# A nanobody against a Flammeovirga sorting-domain protein

The target is a T9SS type A sorting domain-containing protein from Flammeovirga, and this sequence may be just one of its domains.

Target: MLLEKLTLSAPKWELINWKLYPTLVTDITTIFPPNKNDKYLIEIWDLGNLKQFFSEFSEGETILDTSKWVKGTYRIDITFKEQRHSYKVLKTT

Starting nanobody: QVQLQESGGGLVQPGGSLRLSCAASGSTISTYNVGWYRQDPGKGRELVALIFRSGSPSYAGSVKGRFTISRDNAKNTVYLEMSSLKPEDTAVYYCNARRKRLSIGGNRFWGQGTQVTVSS

Modelled complex:
Amino acid sequence: MLLEKLTLSAPKWELINWKLYPTLVTDITTIFPPNKNDKYLIEIWDLGNLKQFFSEFSEGETILDTSKWVKGTYRIDITFKEQRHSYKVLKTT
Amino acid sequence: QVQLQESGGGLVQPGGSLRLSCAASGSTISTYNVGWYRQDPGKGRELVALIFRSGSPSYAGSVKGRFTISRDNAKNTVYLEMSSLKPEDTAVYYCNARRKRLSIGGNRFWGQGTQVTVSS
């Protein structure tokens, strides 16, 4: 998109059909890449402390265990083929 | 629980080669993603190479083309073949096994490390 973050632009080809669900979390959330053999970097930022606390490479569907996360707002960055996409996640309990 | 033991480190000249082994016990290594990490004094641990349960490898850019990770499920062991070694490869190398479900501080198993020193 002109500012990329406007909701009316066409999605970037590299991130079409990527999903992270749910984004209101208690125990888990799951990353669903479009192909089961896609490899990507996961980085997780605790926005309350402005700190990256998790960085891992993964392949295919990835379950993230959020049961030990402190309640608050997090950003999950997925980097695939040099492109990064971010998801905002709220730990509610 | 899987227990891991690294071996094969040592002193080698620049341009040399080493083979690191990560021998697993207590569980079969075939059900884990296994990675090699390295740590310089005063720095955090850096992922060097990863072999997924599928057998597919991935490499850090700094070692791509020089290092090869492989697994031998019959011997319950993962290897890191290192060639064209450089002084900046000097570090303690750790292997790490982890399950597909990722959590903070859980479901990861580390070895005790093996020193690799590349020096004339």

The site lay mostly on the target's strands, especially the stretch from F53 to D65, with some loop residues alongside. Every structure and outcome here was computed, and none comes from a binding assay. Residues are numbered sequentially along each chain, without an antibody numbering scheme.

Each candidate was made from the working design, the best so far, and compared with it. The starting nanobody could not be placed reliably on the target.

## The CDR2 and CDR3 loops

The first candidate carried S54G/L102P, in the binder's CDR2 and CDR3 respectively, where neither original residue had contacts that could be trusted. It scored below the starting design and was dropped. Its placement was just as uncertain, so contacts could not explain the decline.

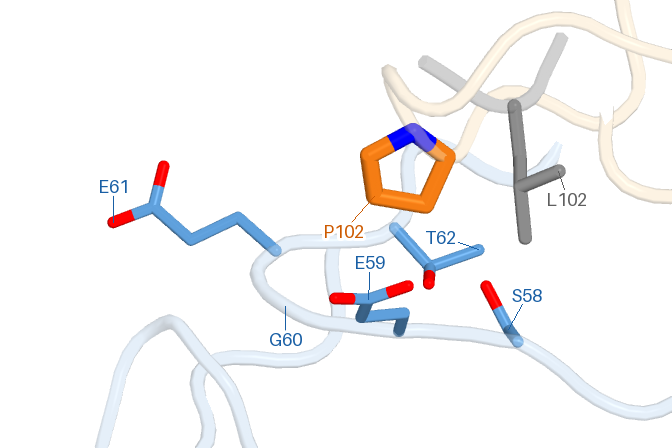
L102P near target residues S58 to T62, with the old binder laid onto the new pose; close-ups show old side chains in gray, new ones in orange and target residues in blue. Here and below, any dashes link polar atoms that lie close in one sampled model; only those that persist from model to model count as bonds in the text.

P57T/I104P also altered two binder residues with no known partners. The modelled interaction got stronger, and this became the working design. The nanobody now had a defined position, with P104 resting against the target's I44, F54 and W69 and making a backbone hydrogen bond to W69. T57 found no consistent partner. Proline's rigid ring may have shaped CDR3 to fit this hydrophobic patch, though removing the CDR2 proline could also have helped.

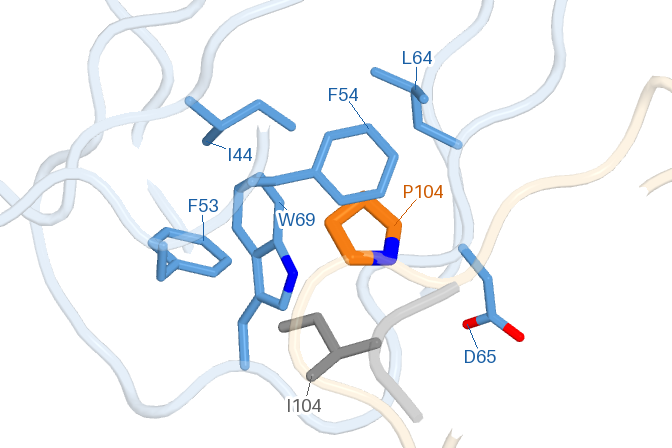
I104P with target residues I44, F53, F54, L64, D65 and W69.

## Around the target's acidic residues

R98H/R101Y replaced two CDR3 arginines. R98 had formed a salt bridge with the target's E56, while R101 lay against I63 and paired with D65. The candidate scored far below the working design, and its position became uncertain. Tyrosine is uncharged and histidine mostly so, which suggests that losing one or both charge pairs was costly.

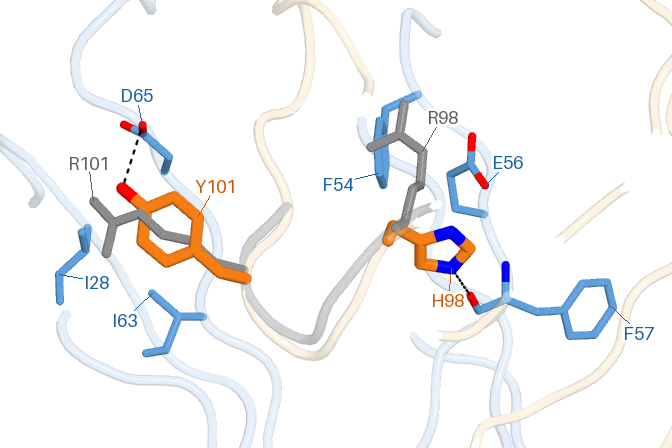
R98H/R101Y with target residues including E56, I63 and D65.

In CDR2, F52R/S56K changed a phenylalanine nestled among the target's K39, F57, S58 and E59, and a serine that touched K39. The modelled interaction got much weaker, leaving no dependable binding mode. Although E59 was close, two new positive charges may have been repelled by K39, and the aromatic ring was gone too.

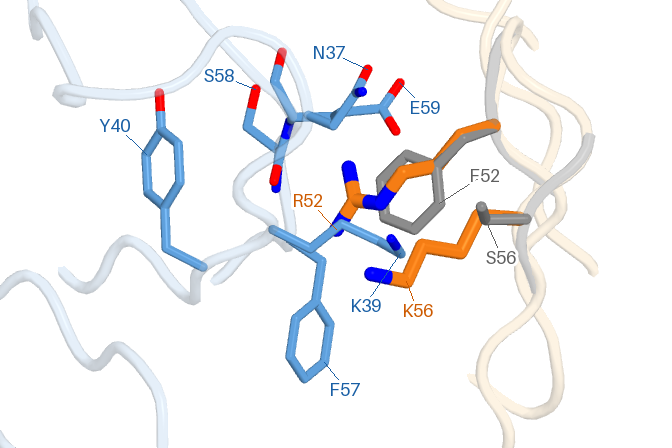
F52R/S56K laid onto the earlier design's pose, near target residues including K39, F57 and E59.

## The strand from T62 to D65 and its neighbors

Next came S54H/L102Y. The binder's S54 had hydrogen-bonded to the target's E59. L102 had touched F54, T62 and L64 while forming backbone-to-backbone hydrogen bonds with I63 and D65, much as paired strands do. This candidate fell far below the working design and could not be placed with confidence. Both replacements were bulkier, so crowding at either position was a plausible cause.

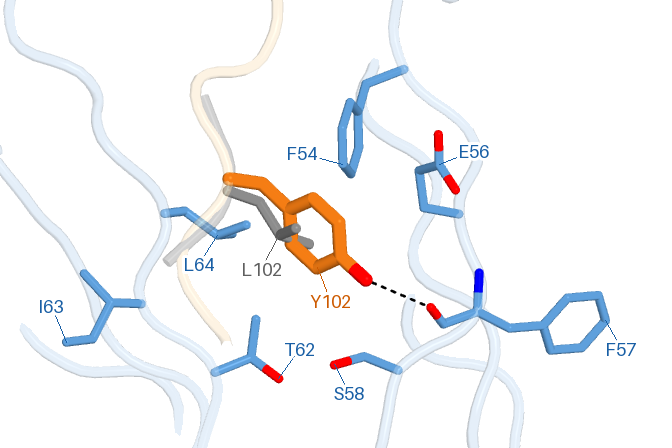
L102Y with target residues including F54, T62, I63 and L64.

L102I/G105M changed the same leucine, along with a glycine that only grazed the target's F53. It scored above the working design and took its place. I102 kept the backbone bonds and the contacts with F54 and T62, while M105 reached across F53, K68, W69 and Y74. The binder's K100 gained a salt bridge with E61, though P104 lost its hydrogen bond to W69. Methionine probably covered hydrophobic surface that glycine had left bare, and isoleucine favors a strand-like backbone, so either could have contributed.

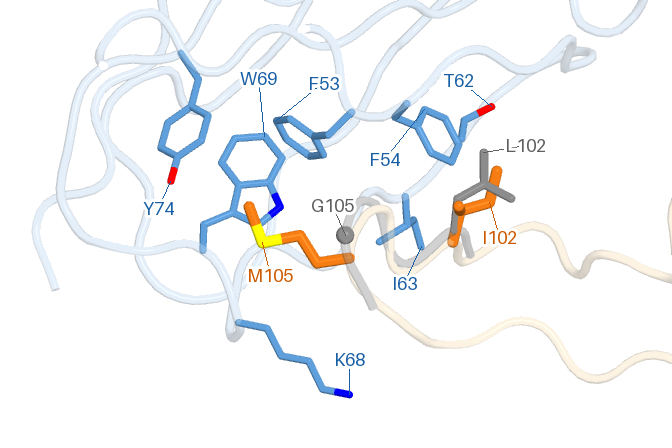
L102I/G105M with target residues including F53, F54, T62 and W69.

## The aromatic patches at F57 and W69

F52S/M105V shortened two binder side chains, one lying against the target's K39 and F57 to E59, the other against F53, K68, W69 and Y74. A much weaker modelled interaction followed, with no clear placement. Serine could hardly cover what phenylalanine had, and valine, branching close to the backbone, may have fitted poorly where methionine had stretched out.

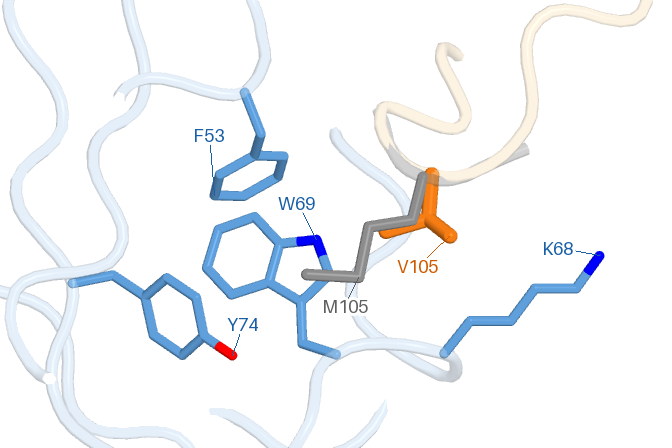
M105V with target residues F53, K68, W69 and Y74.

Before S56Q/P104M, the binder's S56 was hydrogen-bonded to the target's K39, and P104 sat against I44, F53 and F54. The candidate scored well below the working design and lost its defined position. Methionine is hydrophobic but cannot constrain the backbone as proline does, and glutamine may have been too long to reproduce the serine's bond.

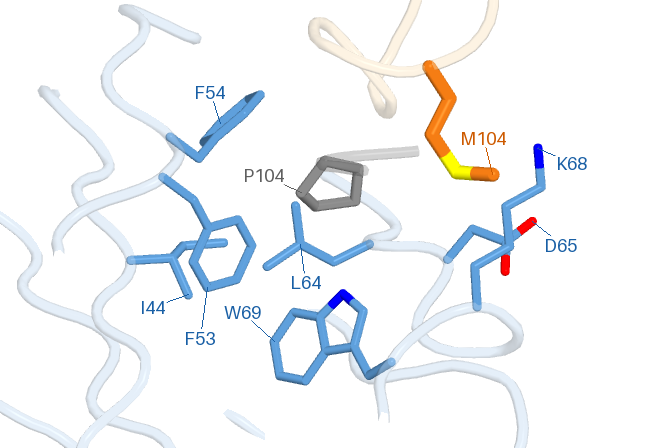
P104M laid onto the earlier design's pose, near target residues including I44, F53 and F54.

F52Y/R108N added a hydroxyl to the ring beside the target's K39 and F57, and replaced an arginine that formed a salt bridge with E56. The modelled interaction weakened sharply. This time the complex stayed well defined: Y52 touched the same residues as F52 had, whereas N108 had no lasting contact. A few contacts shifted elsewhere, but the lost salt bridge was the likeliest cause. A penalty for the hydroxyl could not be excluded.

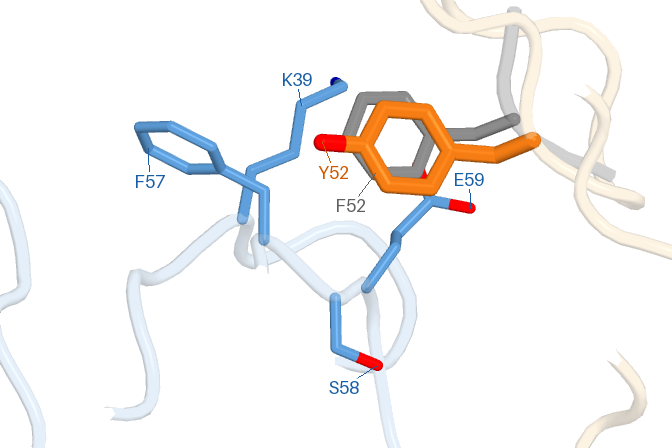
F52Y with target residues K39, F57, S58 and E59.

F52G/R108P revisited the same two binder residues, the ring next to the target's F57 and the arginine paired with E56. It scored far below the working design, and no reliable complex emerged. Losing aromatic packing and a charge pair together probably left too little to hold the nanobody in place.

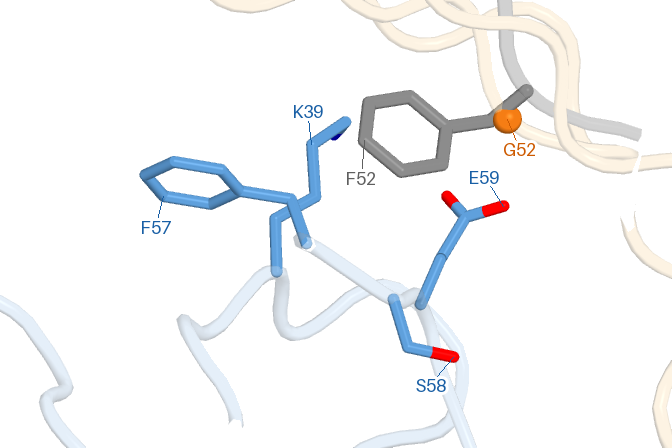
F52G with target residues K39, F57, S58 and E59.

F52K/P104V involved both patches, since the binder's F52 lay by the target's K39 and F57, and P104 by I44, F53 and F54. The modelled interaction got far weaker, and the placement was again doubtful. Lysine brought a like charge toward K39 and valine loosened the loop's backbone, either of which might have been responsible.

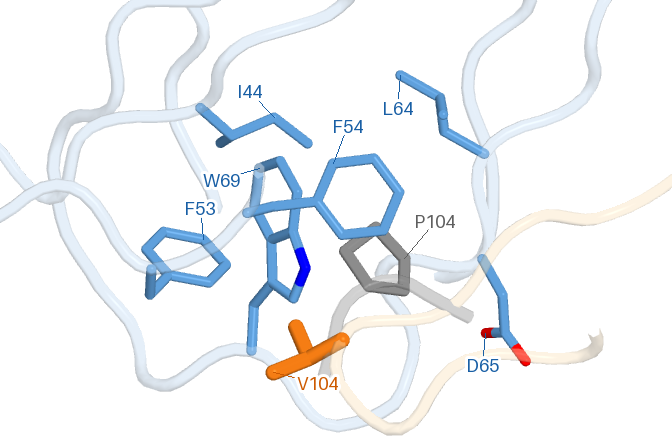
P104V with target residues including I44, F53, F54 and W69.

R53N/P104R changed a CDR2 arginine with no regular partner, plus the proline on the target's I44, F53 and F54. The candidate landed far below the working design, with its position unresolved. Suspicion fell mainly on R104, a long, charged side chain on a hydrophobic patch, although R53 might have mattered indirectly.

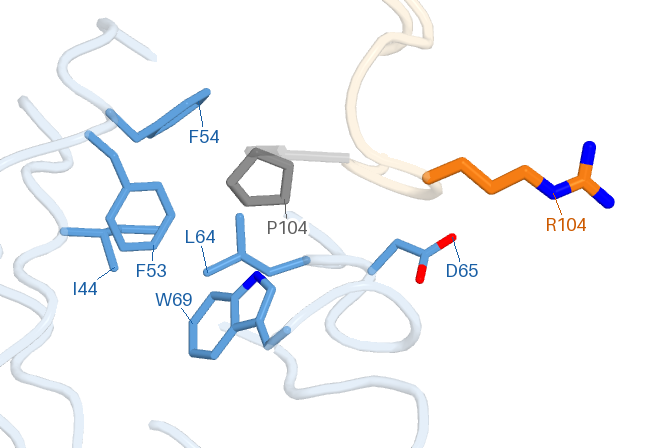
P104R laid onto the earlier design's pose, near target residues including I44, F53 and F54.

## K39, E56 and the nearby hydrophobic surface

I29V/S58E altered binder residues in CDR1 and CDR2, neither of which consistently touched the target. The modelled interaction strengthened, making this the new working design. The binder's E58 lay against the target's K39 and formed a salt bridge with it, while V29 remained uninvolved. The new charge pair was the likelier source of the gain, which came even as K100's salt bridge with E61 dropped out.

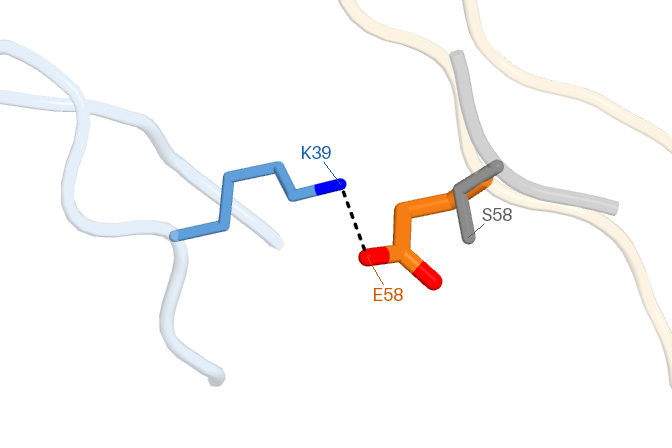
S58E with target residue K39.

R98K/P104I swapped the binder arginine that touched and paired with the target's E56, and put the original isoleucine back in place of the proline on I44, F53 and F54. It scored much lower than the working design and had no trustworthy placement. Lysine kept the charge but lacked arginine's broad hydrogen-bonding head. The result also fitted a need for proline at 104, since the starting design, with isoleucine there, had been equally hard to place.

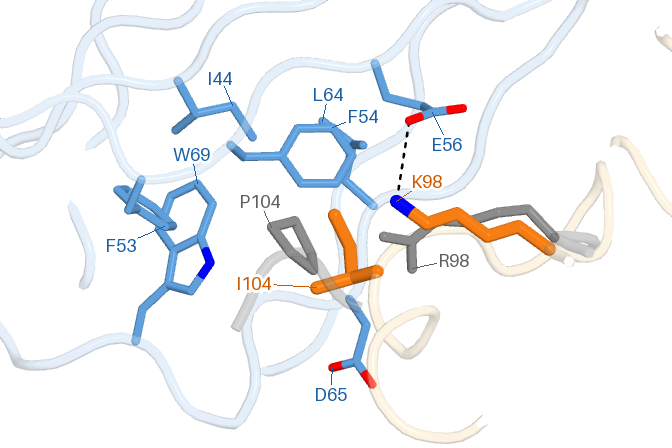
R98K/P104I with target residues including I44, F54 and E56.

In L50P/M105L, the outgoing leucine had touched the target's F57, and the methionine F53, K68, W69 and Y74. This candidate scored above the working design and replaced it. P50 still met F57, and L105 kept all of methionine's partners except Y74. The binder's framework residues Y37 and L47 gained contact with E56, Y37 through a hydrogen bond, while R98 lost its salt bridge there. The compact proline may have let the framework settle closer, or leucine may have fitted the aromatic patch more snugly.

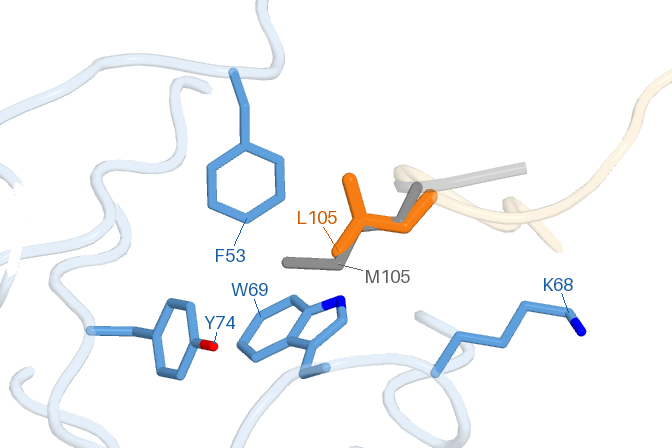
M105L with target residues F53, K68, W69 and Y74.

E58S/P104V changed the binder glutamate that paired with the target's K39 and touched F57, together with the proline on I44, F53 and F54. The modelled interaction got much weaker. The new serine kept only F57, while V104 retained proline's partners and added L64 and W69. R98 regained its salt bridge with E56, but K100's with E61, present again beforehand, was lost. Valine's wider reach did not rescue the candidate, probably because the K39 charge pair, the proline's rigidity or both mattered more.

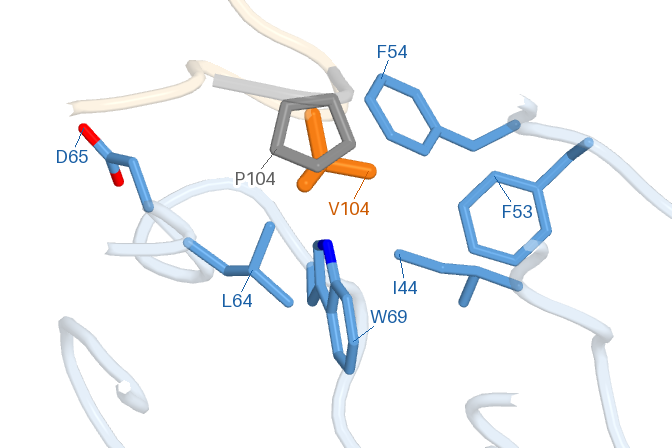
P104V with target residues including I44, F54, L64 and W69.

## What this target wants from a binder

The best design overall was the one produced by L50P/M105L. It scored far above the start, had a confidently predicted interface, and carried I29V/L50P/P57T/S58E/L102I/I104P/G105L.

Final nanobody: QVQLQESGGGLVQPGGSLRLSCAASGSTVSTYNVGWYRQDPGKGRELVAPIFRSGSTEYAGSVKGRFTISRDNAKNTVYLEMSSLKPEDTAVYYCNARRKRISPLGNRFWGQGTQVTVSS

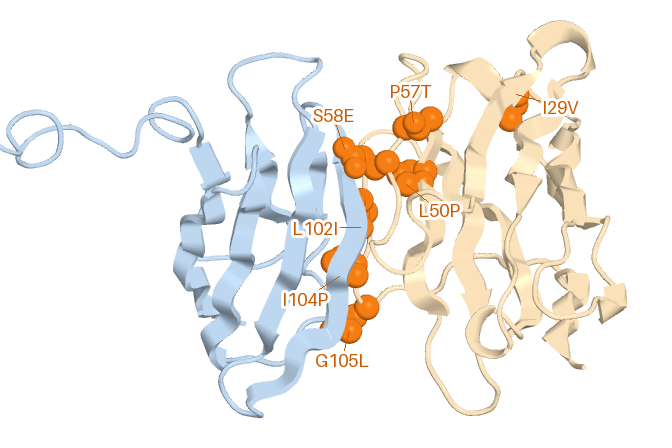
The final complex, with the target in pale blue, the binder in pale orange and side chains that differ from the start as orange spheres.

Because mutations always came in pairs, preferences at single positions remain inferences. In CDR3, the predictions favored isoleucine or leucine at 102, with its backbone bonded to the target's I63 and D65. They favored proline at 104 against I44, F53 and F54, and leucine or methionine at 105 beside F53 and W69.

Around that hydrophobic center, they favored complementary charges: binder R108 for the target's E56, R101 for D65, E58 for K39 and, less consistently, K100 for E61. R98 ended up hydrogen-bonded to the target's F57 backbone and S58. In CDR2, the preferred arrangement had F52 and P50 against the target's F57, with small serines at 54 and 56 bonding to E59 and K39.

The predictions argued against replacing the binder's F52 or P104, giving up its arginines at 98, 101 or 108, putting tyrosine at 102 or valine at 105, and bringing positive charge close to the target's K39.